Side-chain changes in a minibinder against an ASCH domain-containing protein

Our target is an ASCH domain-containing protein from Bacteroidota.

Target sequence: MTQITEYWTQFVNTVKDDSLSNLELSGSFHFGGIEDATSIAALVVDGVKTATGSLLWVFEAENNSVPSVGEYNIITDSENKPVCVIQTISLSVVPFDEVDAQFAFDCGEGDRTLESWREMYWEYIESECQRIEKTPDMKTPLVCEYFKVVYKKPLDKK

Starting binder sequence: MLDLRRLKTFTDPREQELVLEEFGRLAEEFRRALGTGSSQSIRGAQRKAARFLKELRRAVEDKGERAVAFYRRVQSLYLEKIIDV

Backbone model:
Amino acid sequence: MTQITEYWTQFVNTVKDDSLSNLELSGSFHFGGIEDATSIAALVVDGVKTATGSLLWVFEAENNSVPSVGEYNIITDSENKPVCVIQTISLSVVPFDEVDAQFAFDCGEGDRTLESWREMYWEYIESECQRIEKTPDMKTPLVCEYFKVVYKKPLDKK
Amino acid sequence: MLDLRRLKTFTDPREQELVLEEFGRLAEEFRRALGTGSSQSIRGAQRKAARFLKELRRAVEDKGERAVAFYRRVQSLYLEKIIDV
């Protein structure tokens, strides 16, 4: 077992409810670019970041589903080390220009203002749209996802 | 995508090869997603593979110990090729 698999096992071993004995890891990933991954993971652990947005068109272009309510993911840092387990608690699809200040604040990045959020997310949308060959506008749909930290204990040392 | 409901035992080598071929396609999709640098593309590929693994577990769970052992083999490949990269 590598660090991610060991961390998942460590989390699952703490779950006492037998109805959850078949918990399945959806994946592991970092937020932001690799250079920001460690700092954003800390925001998640600290409860500052409880939301993330993603471009709906990426899921459609790649024939993938959006996140499911209840799915588990491991958040990793810049060295691909596991930091915490998150569980998705809600999803909505919202046009870019209709995302509100509360969602921007809950994304927890930058100065947490809607203005800063729009600037960061427009760059993200443009980059993804260039890759998938689409042209964005102010109504471009985002998957607005909320999540909670369900486990943040460090990986045990051997 | 392979329809697991058409498979009967999960211990027949032909059935196992079909499952492993489908997993191979999912692992290749994940490798392509890694090449994009897009976290959401990576998440999407991982979720697709996780869903397939969940469906496989459900398909084998009442088929006996040898079928469950095959599921664990595919699960190990999923952890190695898709999660622990």

Nothing here is measured in an experiment; the structures and the effects on binding are all computational predictions.

We begin with Arg57Asn, taking the starting design as our baseline. Arg57 sits on the binder's second helix and forms a salt bridge with the target's Glu24. The change is predicted to leave binding about the same. Asparagine, shorter and neutral, only grazes Glu24, which suggests that this salt bridge contributes little. We keep the arginine.

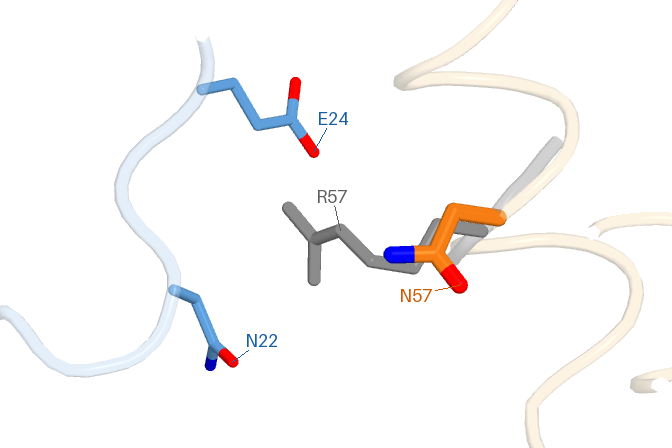
Arg57Asn is shown with the old side chain in gray, the new one in orange, and the target's Asn22 and Glu24 in blue. Here and below, any dashes link polar atoms that lie close in one sampled model; a bond that most other predictions lack is treated as absent in the text.

Next is Ser39Gln, at the start of the same helix, where serine hydrogen bonds to the backbone of the target's His30. This variant is predicted to strengthen binding. Glutamine keeps the backbone bond, adds a hydrogen bond to the histidine side chain and rests against that residue. Next door, the binder's Gln40 gains hydrogen bonds to the target's Tyr124 and Leu55 backbone. The longer reach probably helps, as may the better seating of its neighbor. Gln39 joins the baseline.

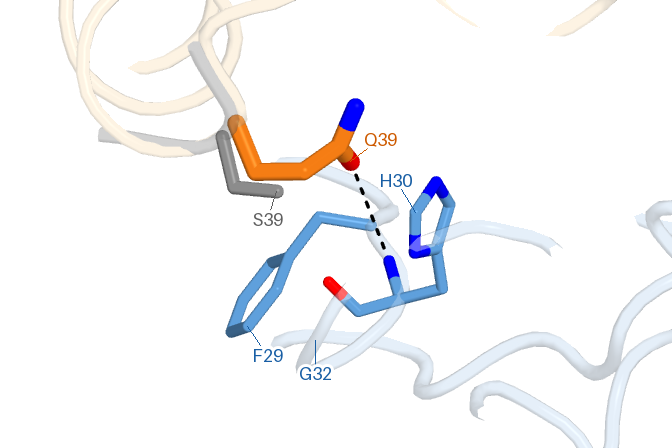
Ser39Gln beside the target's Phe29, His30 and Gly32.

Further along the helix we have Gln46His. The glutamine lies against the target's Gly27 and hydrogen bonds to the backbone of Ser28, both in a strand. Histidine is predicted to weaken binding, so Gln46 stays. The contacts don't explain this, since histidine preserves them and also leans on Ser28. Perhaps a rigid ring fits the strand less comfortably than a flexible amide.

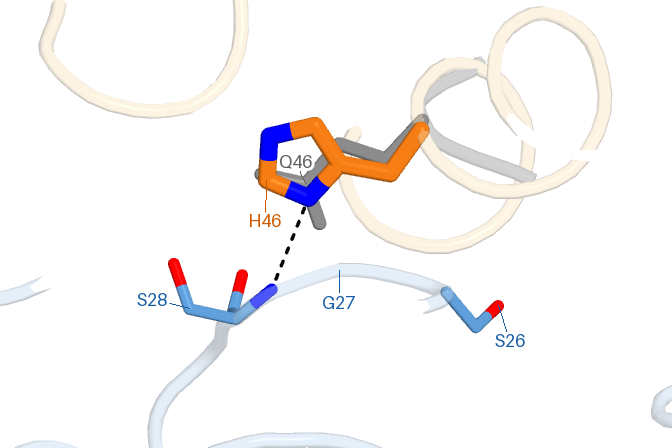
Gln46His with the target's Ser26, Gly27 and Ser28.

Now consider Lys54Gly, which removes a second-helix side chain resting on the target's Glu24. Predicted binding hardly moves. Glycine has almost no contact with Glu24, and the binder's Asp84 stops packing against the target's Thr5. Apparently neither contact matters much, and the baseline stands.

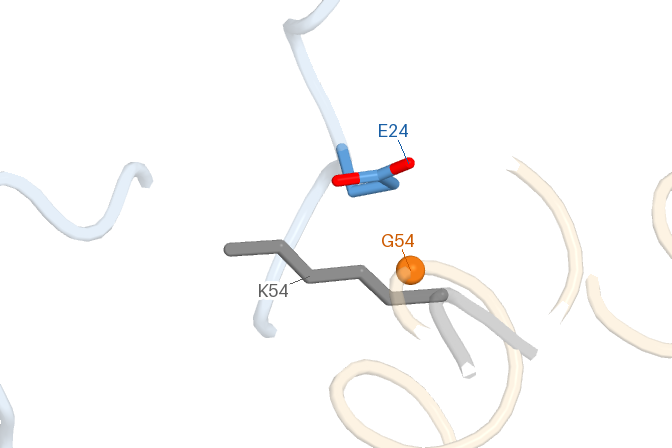
Lys54Gly near the target's Glu24.

Arg51Asp reverses a charge one turn earlier, where arginine hydrogen bonds to the target's Ser65 and Ser68. Binding is predicted to be essentially unchanged. Aspartate makes no lasting contact with the target, and the binder's Asp84 again eases off the target's Thr5. Water may readily replace the arginine's bonds to these loop serines. We retain Arg51.

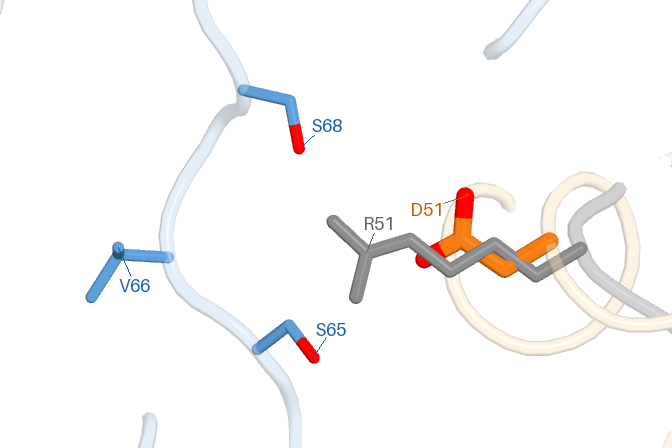
Arg51Asp alongside the target's Ser65, Val66 and Ser68.

Let's move to the binder's tail for Asp84Glu. The aspartate packs against and hydrogen bonds to the target's Thr2 and Thr5, including the Thr5 backbone. The prediction is for much the same binding. Glutamate keeps those hydrogen bonds, adds one to the backbone of the target's Ile4 and shifts its packing from Thr5 to Ile4. Elsewhere, the binder's Arg43 leaves the target's Pro67. Either acid seems able to serve here, and Asp84 remains.

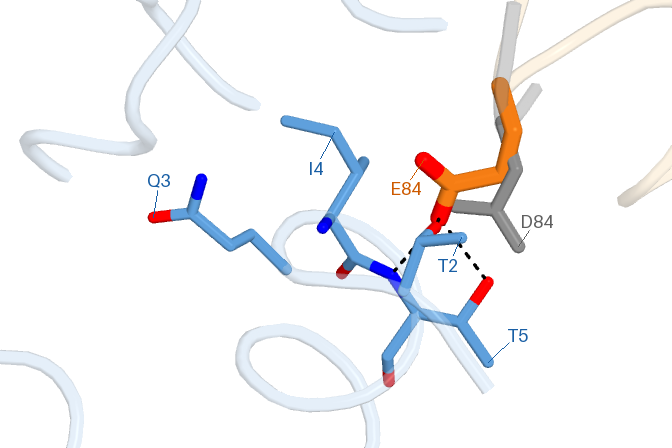
Asp84Glu with the target's Thr2, Ile4 and Thr5.

Arg57Tyr takes us back to the second helix. In the current baseline, Arg57 hydrogen bonds to the target's Asn22 as well as pairing with Glu24. Tyrosine is predicted neither to strengthen nor to weaken binding appreciably. It merely brushes Asn22, and the salt bridge is gone. As with asparagine, the arginine's contacts look dispensable, though the change is not carried forward.

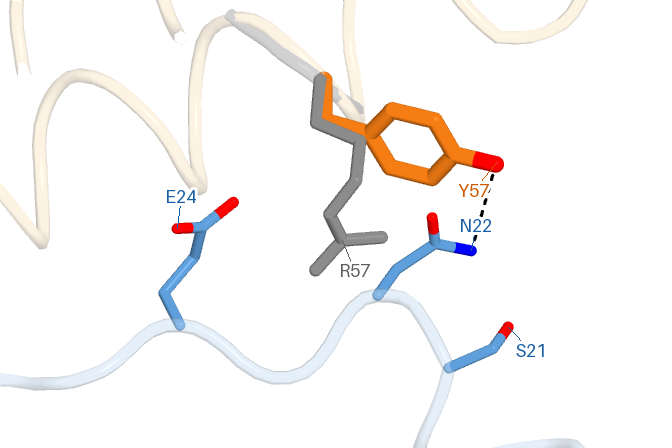
Arg57Tyr near the target's Ser21, Asn22 and Glu24.

What about Arg43Met? This second-helix arginine lies against the target's Phe29 and Pro67 and forms salt bridges with Glu71 and Glu145. The change is predicted to weaken binding. Methionine holds on to Phe29 alone. The binder's Gln39 also loses its bond to the target's His30 side chain, and the binder's Arg47 its bond to the target's Ser65 backbone. A neutral side chain cannot balance the glutamates, so this site probably needs the positive charge. Arg43 stays.

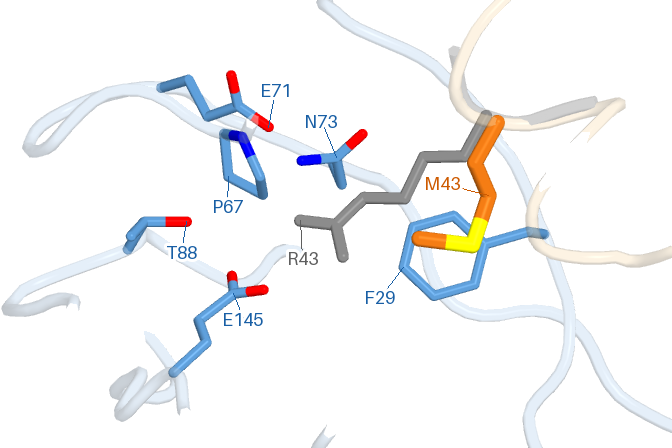
Arg43Met among the target's Phe29, Pro67, Glu71 and Glu145.

On the binder's third helix, Leu79Met replaces a leucine that touches the target's Thr5. Here the change is predicted to strengthen binding. Methionine still touches Thr5 and now reaches the target's Trp8. The binder's Asp84 gains packing and a backbone hydrogen bond at the target's Ile4, although the binder's Arg43 slips off the target's Pro67. A flexible, unbranched chain likely fills this spot better, and sulfur often sits well against aromatic rings. The baseline now carries Ser39Gln/Leu79Met.

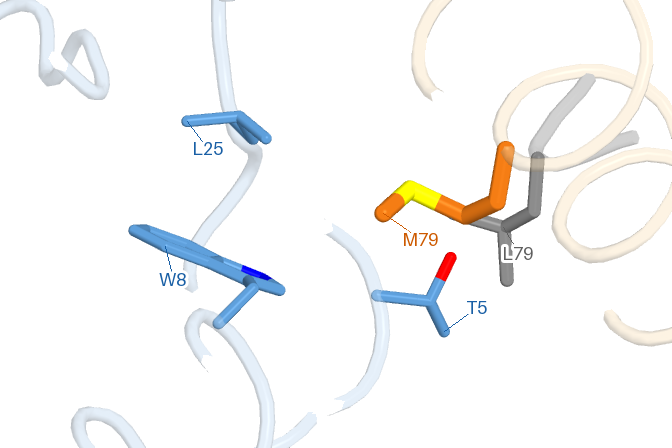
Leu79Met beside the target's Thr5, Trp8 and Leu25.

Ser41Gln lies early in the second helix, where serine hydrogen bonds to the target's Glu62. It is predicted to weaken binding greatly. Glutamine presses against Glu62 without making the hydrogen bond. The binder's Thr36 also loses the target's Arg131, and its Asp84 loses the target's Ile4. My reading is that space is tight, and a longer side chain nudges the binder out of position. We keep the serine.

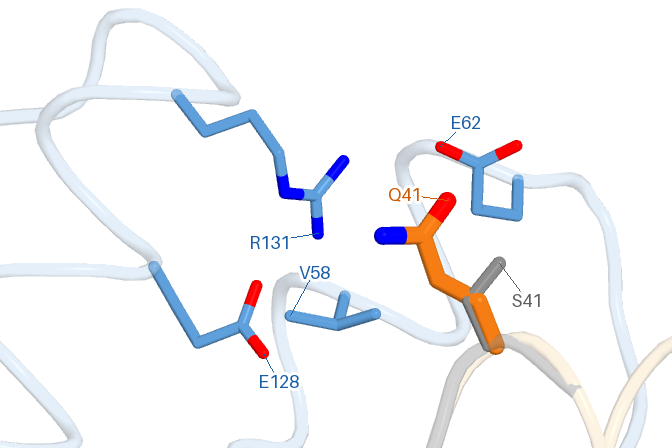
Ser41Gln with the target's Val58, Glu62, Glu128 and Arg131.

Toward the other end of that helix, Arg58Leu alters a residue with no consistent target contact. Predicted binding stays about level. Leucine finds no partner either, and the binder's Asp84 gives up its packing on the target's Thr5. The position seems to lie outside the interface, and the baseline is unchanged.

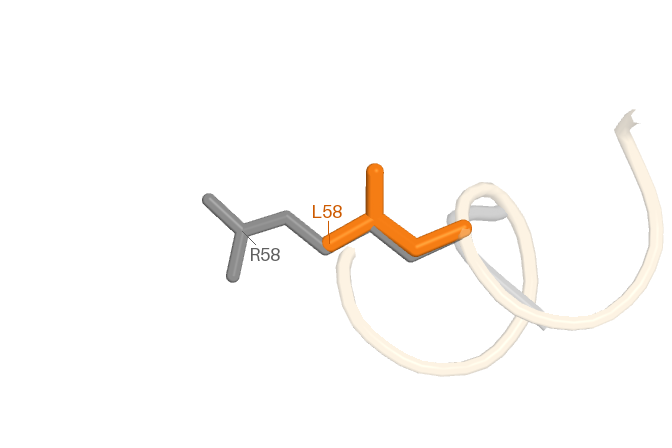
Arg58Leu, with no target residue near enough to draw.

Now we see Asp84Glu with Met79 in place. Here aspartate nestles against the target's Thr2, Ile4 and Thr5, hydrogen bonding to both threonines and to the backbones of Ile4 and Thr5. The variant is predicted to bind about as well as the baseline. Glutamate keeps the bonds to Ile4 and Thr5 and reaches the target's Met1, but loses the Thr2 bond and the Thr5 packing. Both acids plausibly cap the start of this target helix, where backbone amides welcome a negative charge. Asp84 stays.

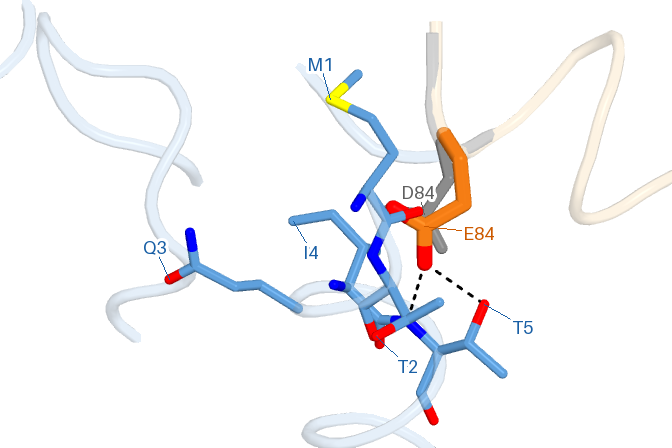
Asp84Glu against the target's Met1, Thr2, Ile4 and Thr5.

Ser38Lys falls in the loop just before the binder's second helix, where serine hydrogen bonds to the target's Glu128. Lysine is predicted to weaken binding. It forms a salt bridge with Glu128, but also lies against the target's positively charged Arg131. The binder's Thr36 loses contact with that arginine, and its Asp84 no longer packs against the target's Ile4. Repulsion and extra bulk may outweigh the new salt bridge, and we set the variant aside.

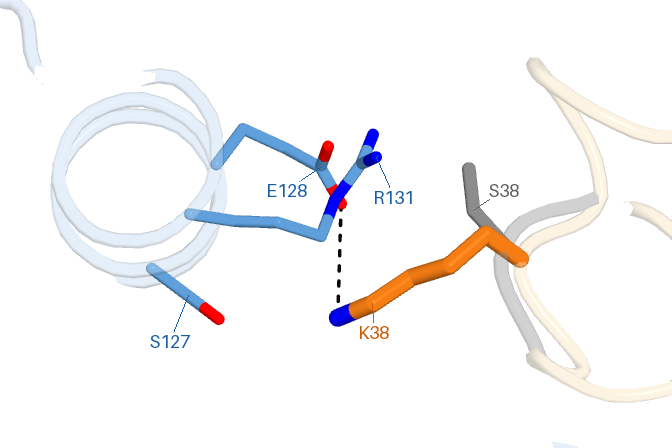
Ser38Lys beside the target's Ser127, Glu128 and Arg131.

Ser38Tyr puts an uncharged ring in place of that same serine, the partner of the target's Glu128. This is predicted to weaken binding sharply. Tyrosine rests on the target's Arg131 and makes no bond to Glu128. The binder's Thr36 again loses Arg131, and its Asp84 lets go of the target's Ile4. Charge alone cannot explain both variants, so the position probably favors something small that can still bond to Glu128. Ser38 remains.

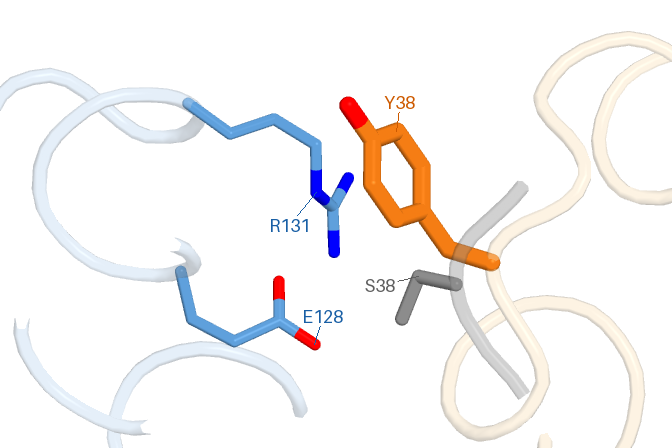
Ser38Tyr with the target's Glu128 and Arg131.

Take Arg47Lys, in the middle of the second helix. The arginine forms a salt bridge with the target's Glu71, lies along Val66 and Pro67, and bonds to the Ser65 backbone, while its own backbone bonds to that of the target's Ser26. Little difference in binding is predicted. Lysine preserves the Glu71 and Ser26 interactions, rests on Ser65 and Val66, and bonds to the target's Ser68. Meanwhile the binder's Arg43 regains Pro67, and its Met79 loses the target's Trp8. A long, positive side chain may be enough, and we stay with arginine.

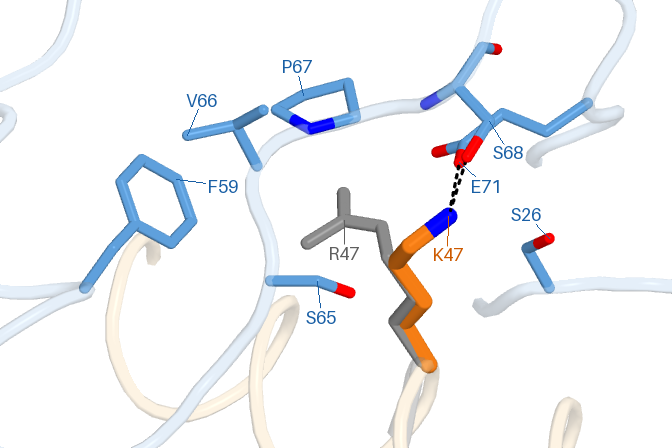
Arg47Lys among the target's Ser26, Ser65, Val66, Pro67, Ser68 and Glu71.

Gln46Lys changes its neighbor, the glutamine that touches the target's Gly27 and bonds to the Ser28 backbone. The change is predicted to weaken binding by a wide margin. The local contacts offer no explanation, as lysine keeps them and even bonds to the Ser28 side chain, while the binder's Arg47 gains packing on the target's Glu71. Farther away, however, the binder's Met79 and Asp84 lose the target's Trp8 and Ile4, respectively. Together with histidine, this suggests a fit particular to glutamine, perhaps with an added cost for burying a charge. We keep Gln46.

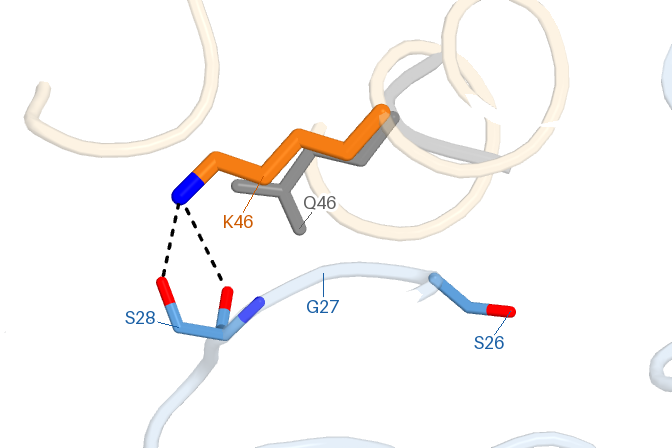
Gln46Lys alongside the target's Ser26, Gly27 and Ser28.

Gln40Phe brings us near the start of the second helix. The glutamine sits against the target's Ser54, Leu55, Val58 and Phe59, and hydrogen bonds to Tyr124 and the Leu55 backbone. Phenylalanine is predicted to weaken binding. Its ring touches only Ser54 and Tyr124 and cannot make those hydrogen bonds. Although partly hydrophobic, this site appears to prefer a polar tip, and Gln40 stays.

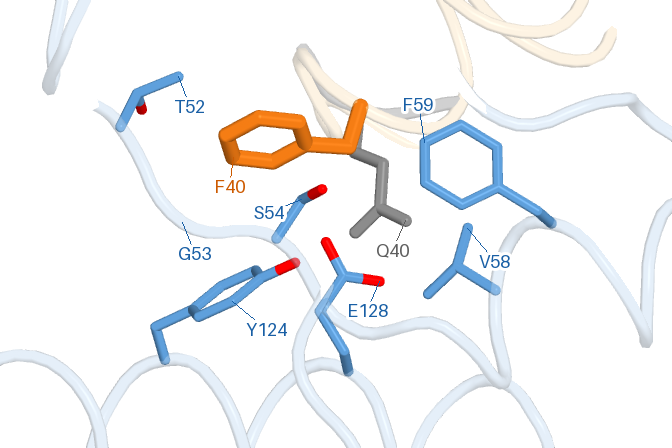
Gln40Phe with the target's Ser54, Val58, Phe59 and Tyr124.

The best design overall is therefore Ser39Gln/Leu79Met. Together these changes are predicted to strengthen binding greatly over the starting design, and the interface is modelled with confidence.

Final binder sequence: MLDLRRLKTFTDPREQELVLEEFGRLAEEFRRALGTGSQQSIRGAQRKAARFLKELRRAVEDKGERAVAFYRRVQSLYMEKIIDV

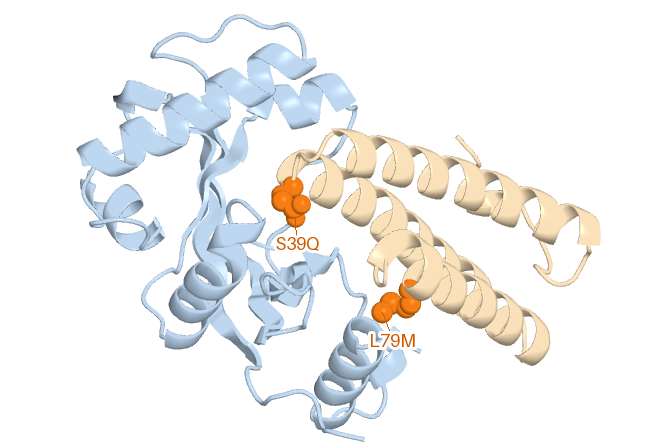
The whole final complex, with the target in pale blue, the binder in pale orange, and the binder's Gln39 and Met79 side chains as orange spheres.

So what does this target want from a binder? The predictions put most of the weight on binder positions 38 to 46. They favor small hydrogen-bonding serines at 38 and 41, facing the target's Glu128 and Glu62. They favor glutamine at 39 for the target's His30, at 40 for its Leu55 backbone and Tyr124, and at 46 for its strand at Gly27 and Ser28. Arginine is preferred at 43, beside the target's Glu71 and Glu145. On the third helix, methionine is favored over leucine at 79, where it reaches the target's Trp8.

There is more freedom elsewhere. The predictions accept arginine or lysine at binder position 47 and either acid at 84, and they barely respond to the changes tried at 51, 54, 57 and 58. What they tell us to avoid is bulk at 38 or 41, an aromatic ring in place of the amide at 40, loss of the positive charge at 43, and histidine or lysine at 46.